A binder for this site on a bacterial DUF3795 domain-containing protein faced a mixed chemical problem. The largely helical surface presented aromatic and aliphatic groups, which favor burial, among lysines, amides and backbone carbonyls, which need water or a polar partner. All the structures and binding outcomes described here were computed rather than measured.

The target sequence was: MEKMIAYCGIVCTDCPAYIATKTNSEVKAQETANMWSNQFGVKFVIDDVWCDGCLVEGRKCSHCADCKIRSCAISKELENCAYCDDYPCNKLDKFLNFVPNAKKTLEKIRSRLHH

The starting binder, a helical miniprotein of 76 residues, was: SQANREMIEEYYNRMLELKEKVMSGEVSEQEGHRMARELRDEYLRRAPPELADEIREIYMFFMMFMQWYAYERRNQ

Predicted structure:
Amino acid sequence: MEKMIAYCGIVCTDCPAYIATKTNSEVKAQETANMWSNQFGVKFVIDDVWCDGCLVEGRKCSHCADCKIRSCAISKELENCAYCDDYPCNKLDKFLNFVPNAKKTLEKIRSRLHH
Amino acid sequence: SQANREMIEEYYNRMLELKEKVMSGEVSEQEGHRMARELRDEYLRRAPPELADEIREIYMFFMMFMQWYAYERRNQ
């Protein structure tokens, strides 16, 4: 499976929702829904799981609908936020403070772009 | 407005603190999610309607943290 890095630095190809969708596996989607339901204490169903990935038009899992980081990166025609001249903008920085692995991914990309 | 900025900053910092408590193990993942929902709902009640989208956006940042935190623990 080719690696897909979301605009915000999340690695979609490591996400169980994306994996279930890409492999068209109801079994993996149900396992993911069960895992989220158990971990978060509210019921998730298979339809909450389907995610075609950040970089394409399509289904987004329930966590990712209406993402403003995605919308901004699309409007600037960026491969991801590491390529933005305003990196890291306030919008992105507020998100990255919650998800340090996404920040590490973007920082790694930036280090490769300008050395 | 100044009051709106202060309310959003207060909420954002409380959600970050909650994230740190989950990472440290002080708060379980289930408790963390419940507390995040309660915080979101508290601020949705307090805030003027124009802040509702930002309040929900910050909650989604916490949900993204929870998803990736759970994934990393499972794959260690």

Each step edited the parent, meaning the best binder up to that point, and was judged against it.

The first step was Y12R/L16Y/Q30H. In the binder's first helix, Y12 and L16 lay against target F98, with Y12 also hydrogen-bonding to target K94 and N97. Q30, in the second helix, bonded to the target backbone at N38 and Q39. Once these edits were introduced, the predicted interaction weakened sharply. No reliable bound structure emerged, so the loss could not be assigned to any one edit.

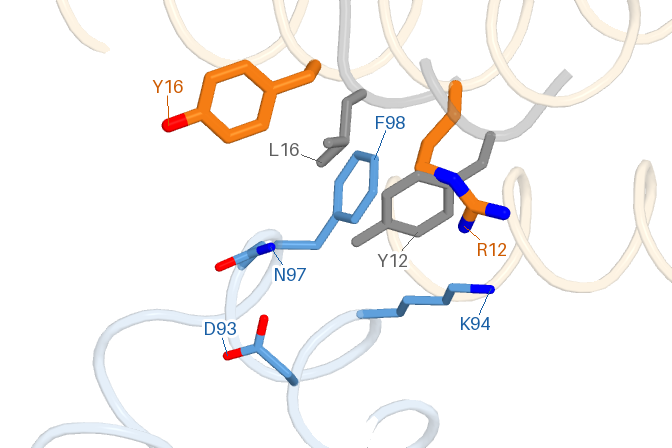
Y12R and L16Y near target K94, N97 and F98, with old side chains gray, new ones orange and target residues blue. In every panel, a dashed line is a polar contact in that particular model; the description keeps to bonds found in a majority of the models.

Y12R/Q30T/M66T changed two of the same positions along with third-helix M66, which rested on target F40. The variant had lower predicted affinity than the parent. R12 reached target K94 but no longer F98, while neither threonine held a partner. Placing one positive charge beside another probably added to the cost of the lost packing.

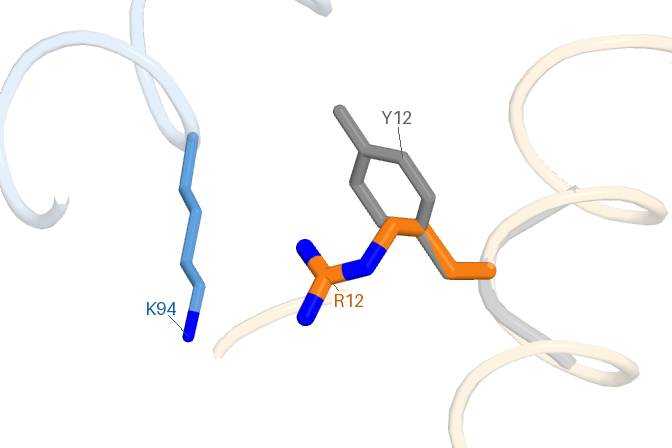
Y12R beside target K94, with the old binder overlaid on the new pose.

M64F replaced a third-helix methionine that nestled against target I10, C64 and F95. It strengthened predicted binding and became the parent. The phenylalanine kept those neighbors and also reached target H63, suggesting that a broad, rigid ring filled this mostly nonpolar patch better than a flexible chain.

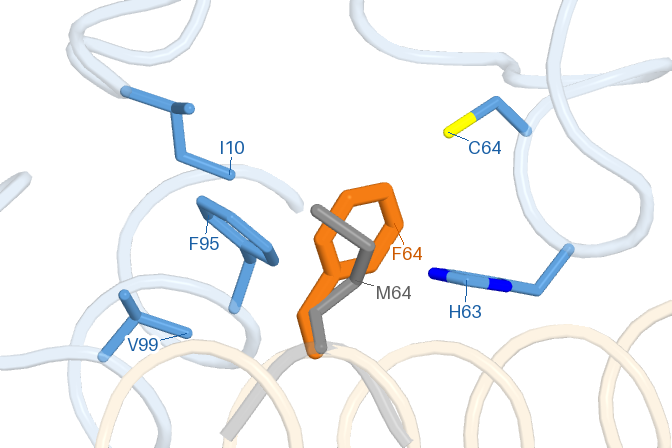
M64F among target I10, H63, C64 and F95.

M15E/E29D/E57K altered each helix. Binder M15 had touched target F98, E29 had leaned on target Q39, and E57 had formed a salt bridge with target K91. With these edits, the modelled interaction became much weaker, and no dependable pose was found. A carboxylate beside an aromatic ring and a lysine facing lysines were both plausible liabilities.

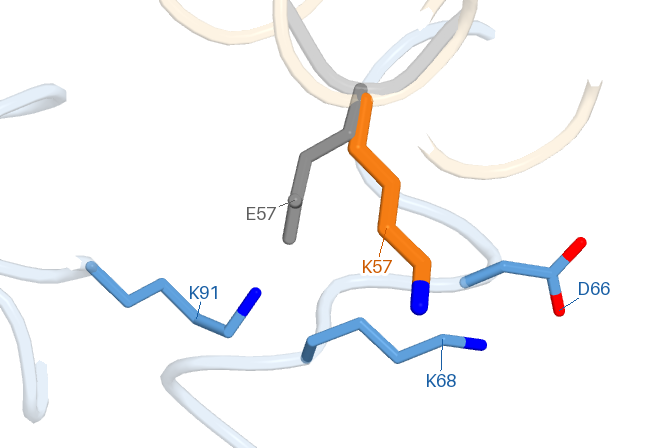
E57K near target K68 and K91, with the variant overlaid on the parent's pose.

F61D exchanged a third-helix ring, set against target K94, F95 and F98, for a short acid. Predicted affinity fell below the parent's. Aspartate still adjoined both phenylalanines but lost K94, and binder Y12 lost its bond to that lysine's backbone. The likely cost was a smaller nonpolar surface and a charge poorly solvated between rings.

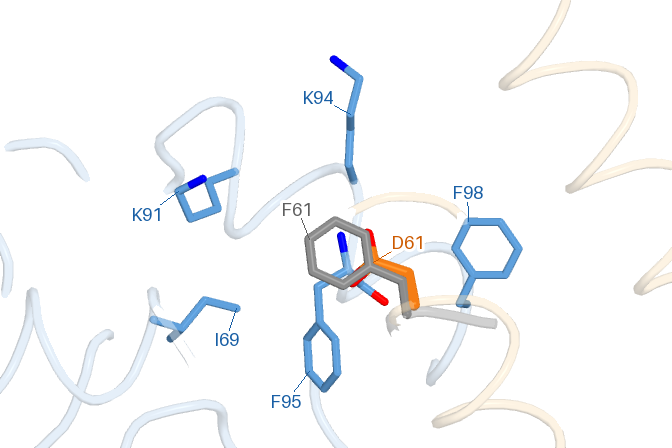
F61D beside target K94, F95 and F98.

F65L, one helical turn along, changed another ring that met target F98. It greatly weakened predicted binding and left no credible complex. Because leucine is also hydrophobic, this single edit suggested that the size or flat shape of phenylalanine mattered.

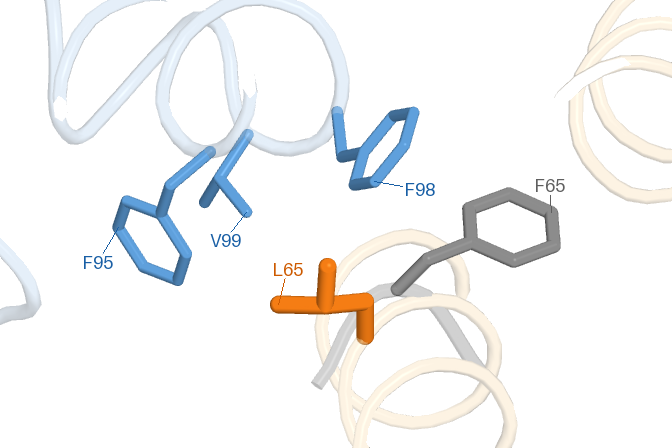
F65L near target F95, F98 and V99.

Next came L16I/H33F/E72Y. Binder L16 had contacted target N97 and F98, second-helix H33 had hydrogen-bonded to the backbone of target F40, and third-helix E72 had bonded to target N101. Once they were replaced, the predicted interaction weakened. Isoleucine preserved leucine's contacts, but F33 merely lay against F40 and Y72 only grazed the target. The missing hydrogen bonds offered a possible explanation.

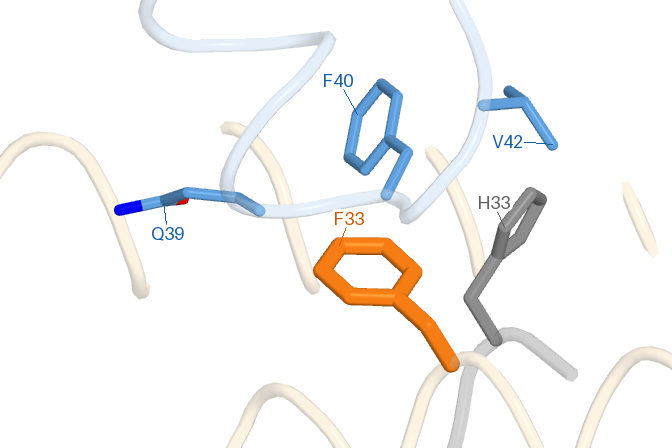
H33F beside target Q39, F40 and V42.

In K19I/Q67E/Q76S, first-helix K19 had covered target F98 and bonded to the backbone of N97, while third-helix Q67 had touched target W36 and bonded to H63. The binder's terminal Q76 had no lasting partner. Computed affinity was far lower than the parent's, with no trustworthy pose. The first two edits were the likelier causes, since they disturbed existing hydrogen bonds.

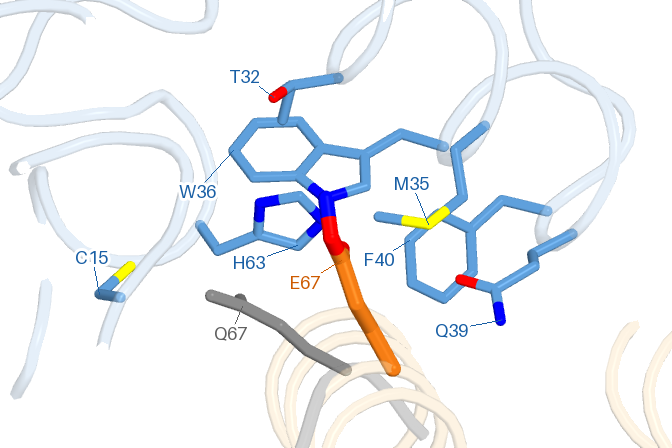
Q67E near target W36, F40 and H63.

H33F was then made alone, replacing the histidine that bonded to target F40 and touched V42. It weakened predicted binding. The new ring settled against target Q39 instead, and binder E29 and Q30 lost packing nearby. Phenylalanine has no side-chain donor or acceptor, so this edge of the site appeared to prefer a group capable of hydrogen bonding.

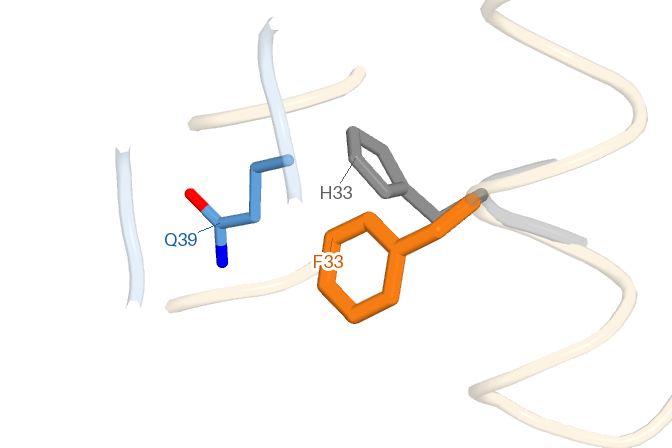
H33F beside target Q39, with the old binder overlaid on the new pose.

F61Q put a neutral amide in place of the ring against target K94, F95 and F98. After this edit, the modelled interaction weakened greatly. Like aspartate, glutamine remained by the phenylalanines and lost K94. Charge alone therefore seemed insufficient to explain the earlier result, and loss of the aromatic surface fitted both.

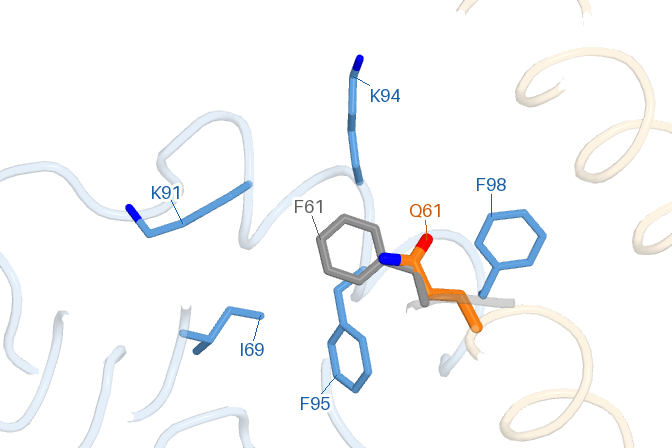
F61Q beside target K94, F95 and F98.

Y59F/W68F/Y69V changed three aromatics of the third helix. Only W68 had steady target contacts, with I10, D14, C15 and V99. The variant had higher predicted affinity and became the parent. F68 retained I10 and C15, V69 brushed target Q39, and F59 stayed clear of the target. Binder M60, Y71 and E72 gained packing on target C67, N101 and V99, respectively. The smaller ring may have let the helix seat better, although no edit was tested separately.

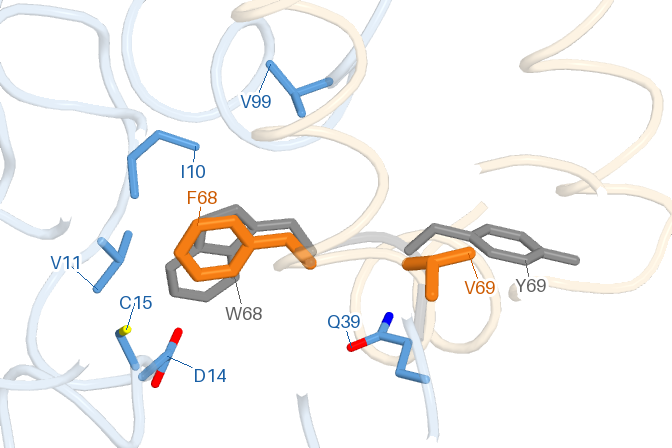
W68F and Y69V near target I10, D14, C15, Q39 and V99.

F61D was applied to this new parent, whose ring still met target K94, F95 and F98. It weakened predicted binding severely. Contact with K94 again disappeared, as did hydrogen bonds from binder E29 and Q30 to target Q39 and N38. A new salt bridge between binder E57 and target K68 apparently could not replace the ring.

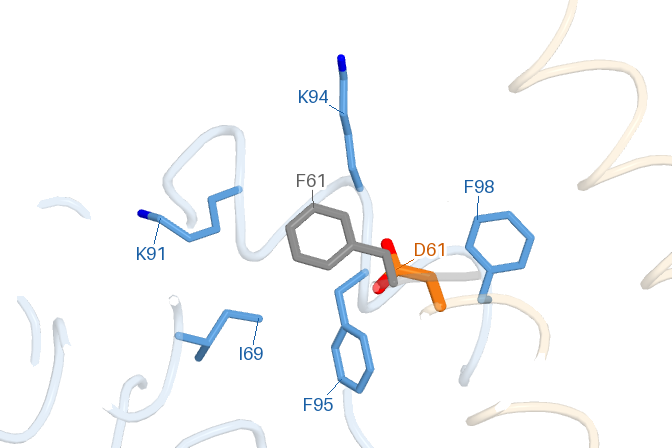
F61D in the new parent, beside target K94, F95 and F98.

K19A/F61D/R73A combined that substitution with removal of the lysine bonded to target N97 and of a third-helix arginine with no steady target contact. Once these were introduced, the predicted interaction was much weaker. The binder shifted, and A19 touched target F98 without bonding to N97. F61D alone had cost enough that the alanines' contribution remained unclear.

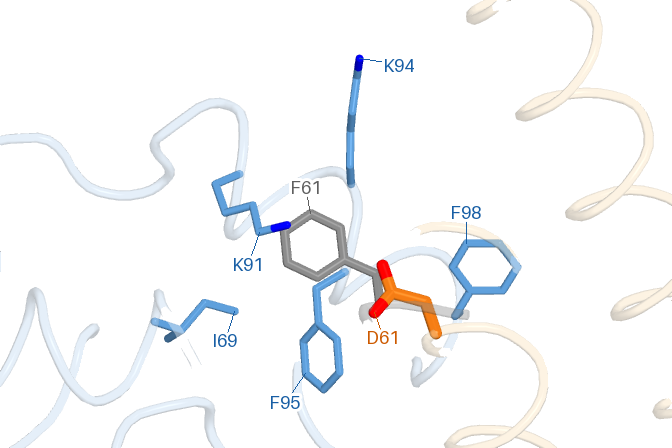
F61D of K19A/F61D/R73A, beside target K94, F95 and F98.

K19A/A47G/F61D altered the same two neighbors of target F98, together with a binder loop alanine that lacked a target partner. Predicted affinity was again far below the parent's. The pose moved and the same contacts with target N97 and K94 vanished, with no sign that a more flexible loop compensated.

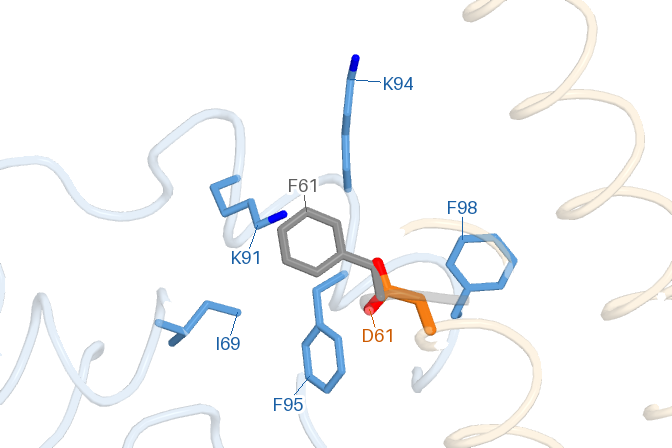
F61D of K19A/A47G/F61D, beside target K94, F95 and F98.

E29V/F61Y/E72L added a hydroxyl to the binder's F61 ring and replaced the glutamates bonded to target Q39 and N101. The combination weakened predicted binding. Tyrosine kept the packing on target K94, F95 and F98, but valine and leucine found no partners and the binder moved. The lost polar contacts may have mattered, though a cost from the hydroxyl could not be excluded.

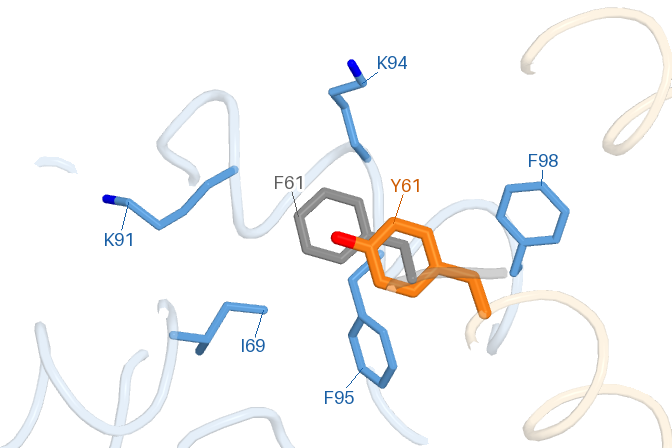
F61Y beside target K94, F95 and F98.

Q30D/H33Y/Y71P changed the binder residues bonded to the target backbone from N38 to F40, plus a third-helix tyrosine lying on target D14 and N101. With these edits in place, the predicted interaction persisted at about the same strength, and the parent was retained. D30 and P71 made no stable contact. In a shifted pose, however, Y33 bonded to target Q39 and binder R37 took up the backbone of N38 and Q39, probably offsetting the losses.

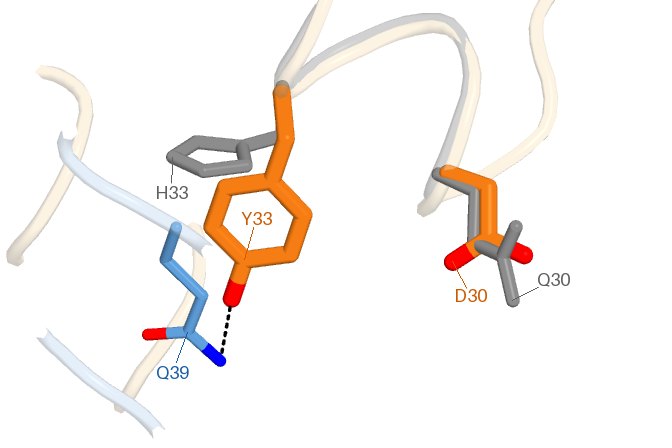
Q30D and H33Y near target Q39, with the old binder overlaid on the new pose.

M15W/K19F/M60I placed large rings where binder M15 and K19 had flanked target F98, and a branched chain where third-helix M60 had touched target C67. The variant's computed affinity was far lower, and it had no convincing bound arrangement. Crowding around F98 or loss of the lysine's bond to target N97 could have been responsible.

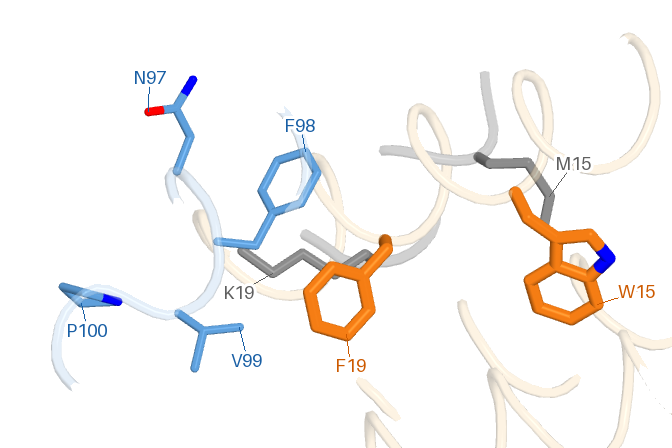
M15W and K19F near target N97, F98, V99 and P100.

H33E/D53S/E72H replaced the binder residues bonded to target F40 and N101, and a third-helix aspartate that skimmed target K68. It left predicted binding essentially unchanged and was not carried forward. S53 made no steady contact and H72 only a faint one, but the pose shifted, with E33 bonding to target Q39 and binder R37 again engaging the nearby backbone. This polar edge seemed to allow alternative bonding patterns.

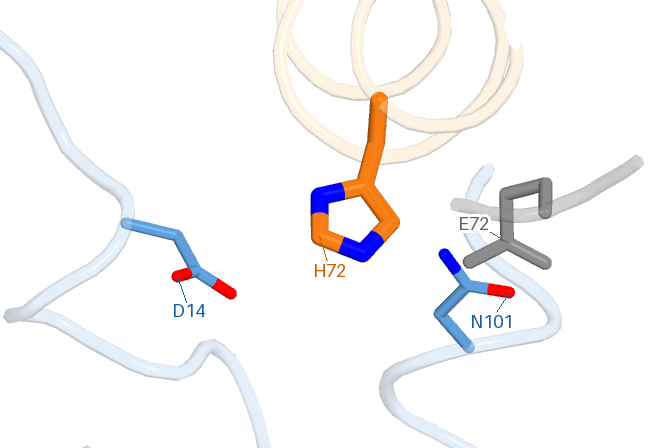
E72H near target D14 and N101, with the old binder overlaid on the new pose.

M60L/F62Y/F64M edited third-helix residues that had touched target C67, F98, and the C64 and F95 pair, respectively. Once they were introduced, the modelled interaction remained about as strong, and the parent stood. L60 barely reached target H63, Y62 stayed on F98, and M64 contacted I10, C64 and F95. These contacts did not explain why restoring methionine carried no net cost, so phenylalanine's earlier advantage may have depended on its surroundings.

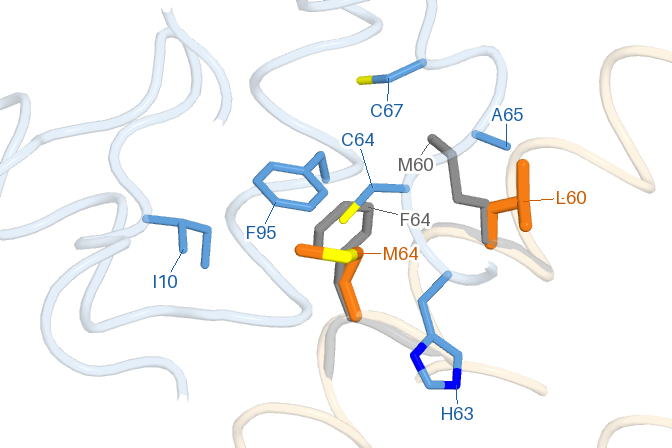
F64M and M60L near target I10, H63, C64, C67 and F95.

The best design overall carried Y59F/M64F/W68F/Y69V. It had a confidently modelled interface and was predicted to bind far better than the starting binder.

Its sequence was: SQANREMIEEYYNRMLELKEKVMSGEVSEQEGHRMARELRDEYLRRAPPELADEIREIFMFFMFFMQFVAYERRNQ

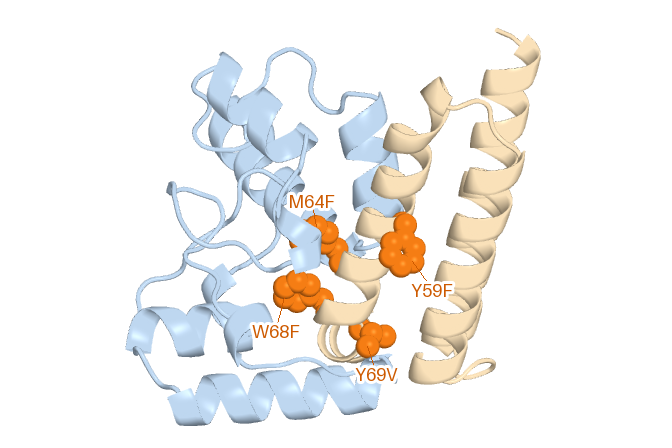
The final complex, with the target pale blue, the binder pale orange and side chains differing from the start as orange spheres.

The predictions favored, above all, a close nonpolar fit around target F95 and F98. Binder positions 61 and 65 did best as phenylalanine, and single edits argued against aspartate or glutamine at the former and leucine at the latter. Binder Y12, M15, L16 and K19 completed the enclosure of F98, and variants adding charge or bulk there fared poorly, though always alongside other edits. Toward target I10, C15 and C64, the models favored phenylalanine at binder position 64, with methionine tolerated in one combination, and phenylalanine at 68 as part of a group of edits.

Around this core, the predictions favored polar partners: a hydrogen-bonding side chain at binder position 33 near target Q39 and F40, and probably an acid at 57 facing target K91. The bonds made by binder Q30 and E72 were dispensable when others formed in their place. The changes to avoid were giving up the central rings, setting positive charges against the target's lysines, and removing edge hydrogen bonds without supplying new ones.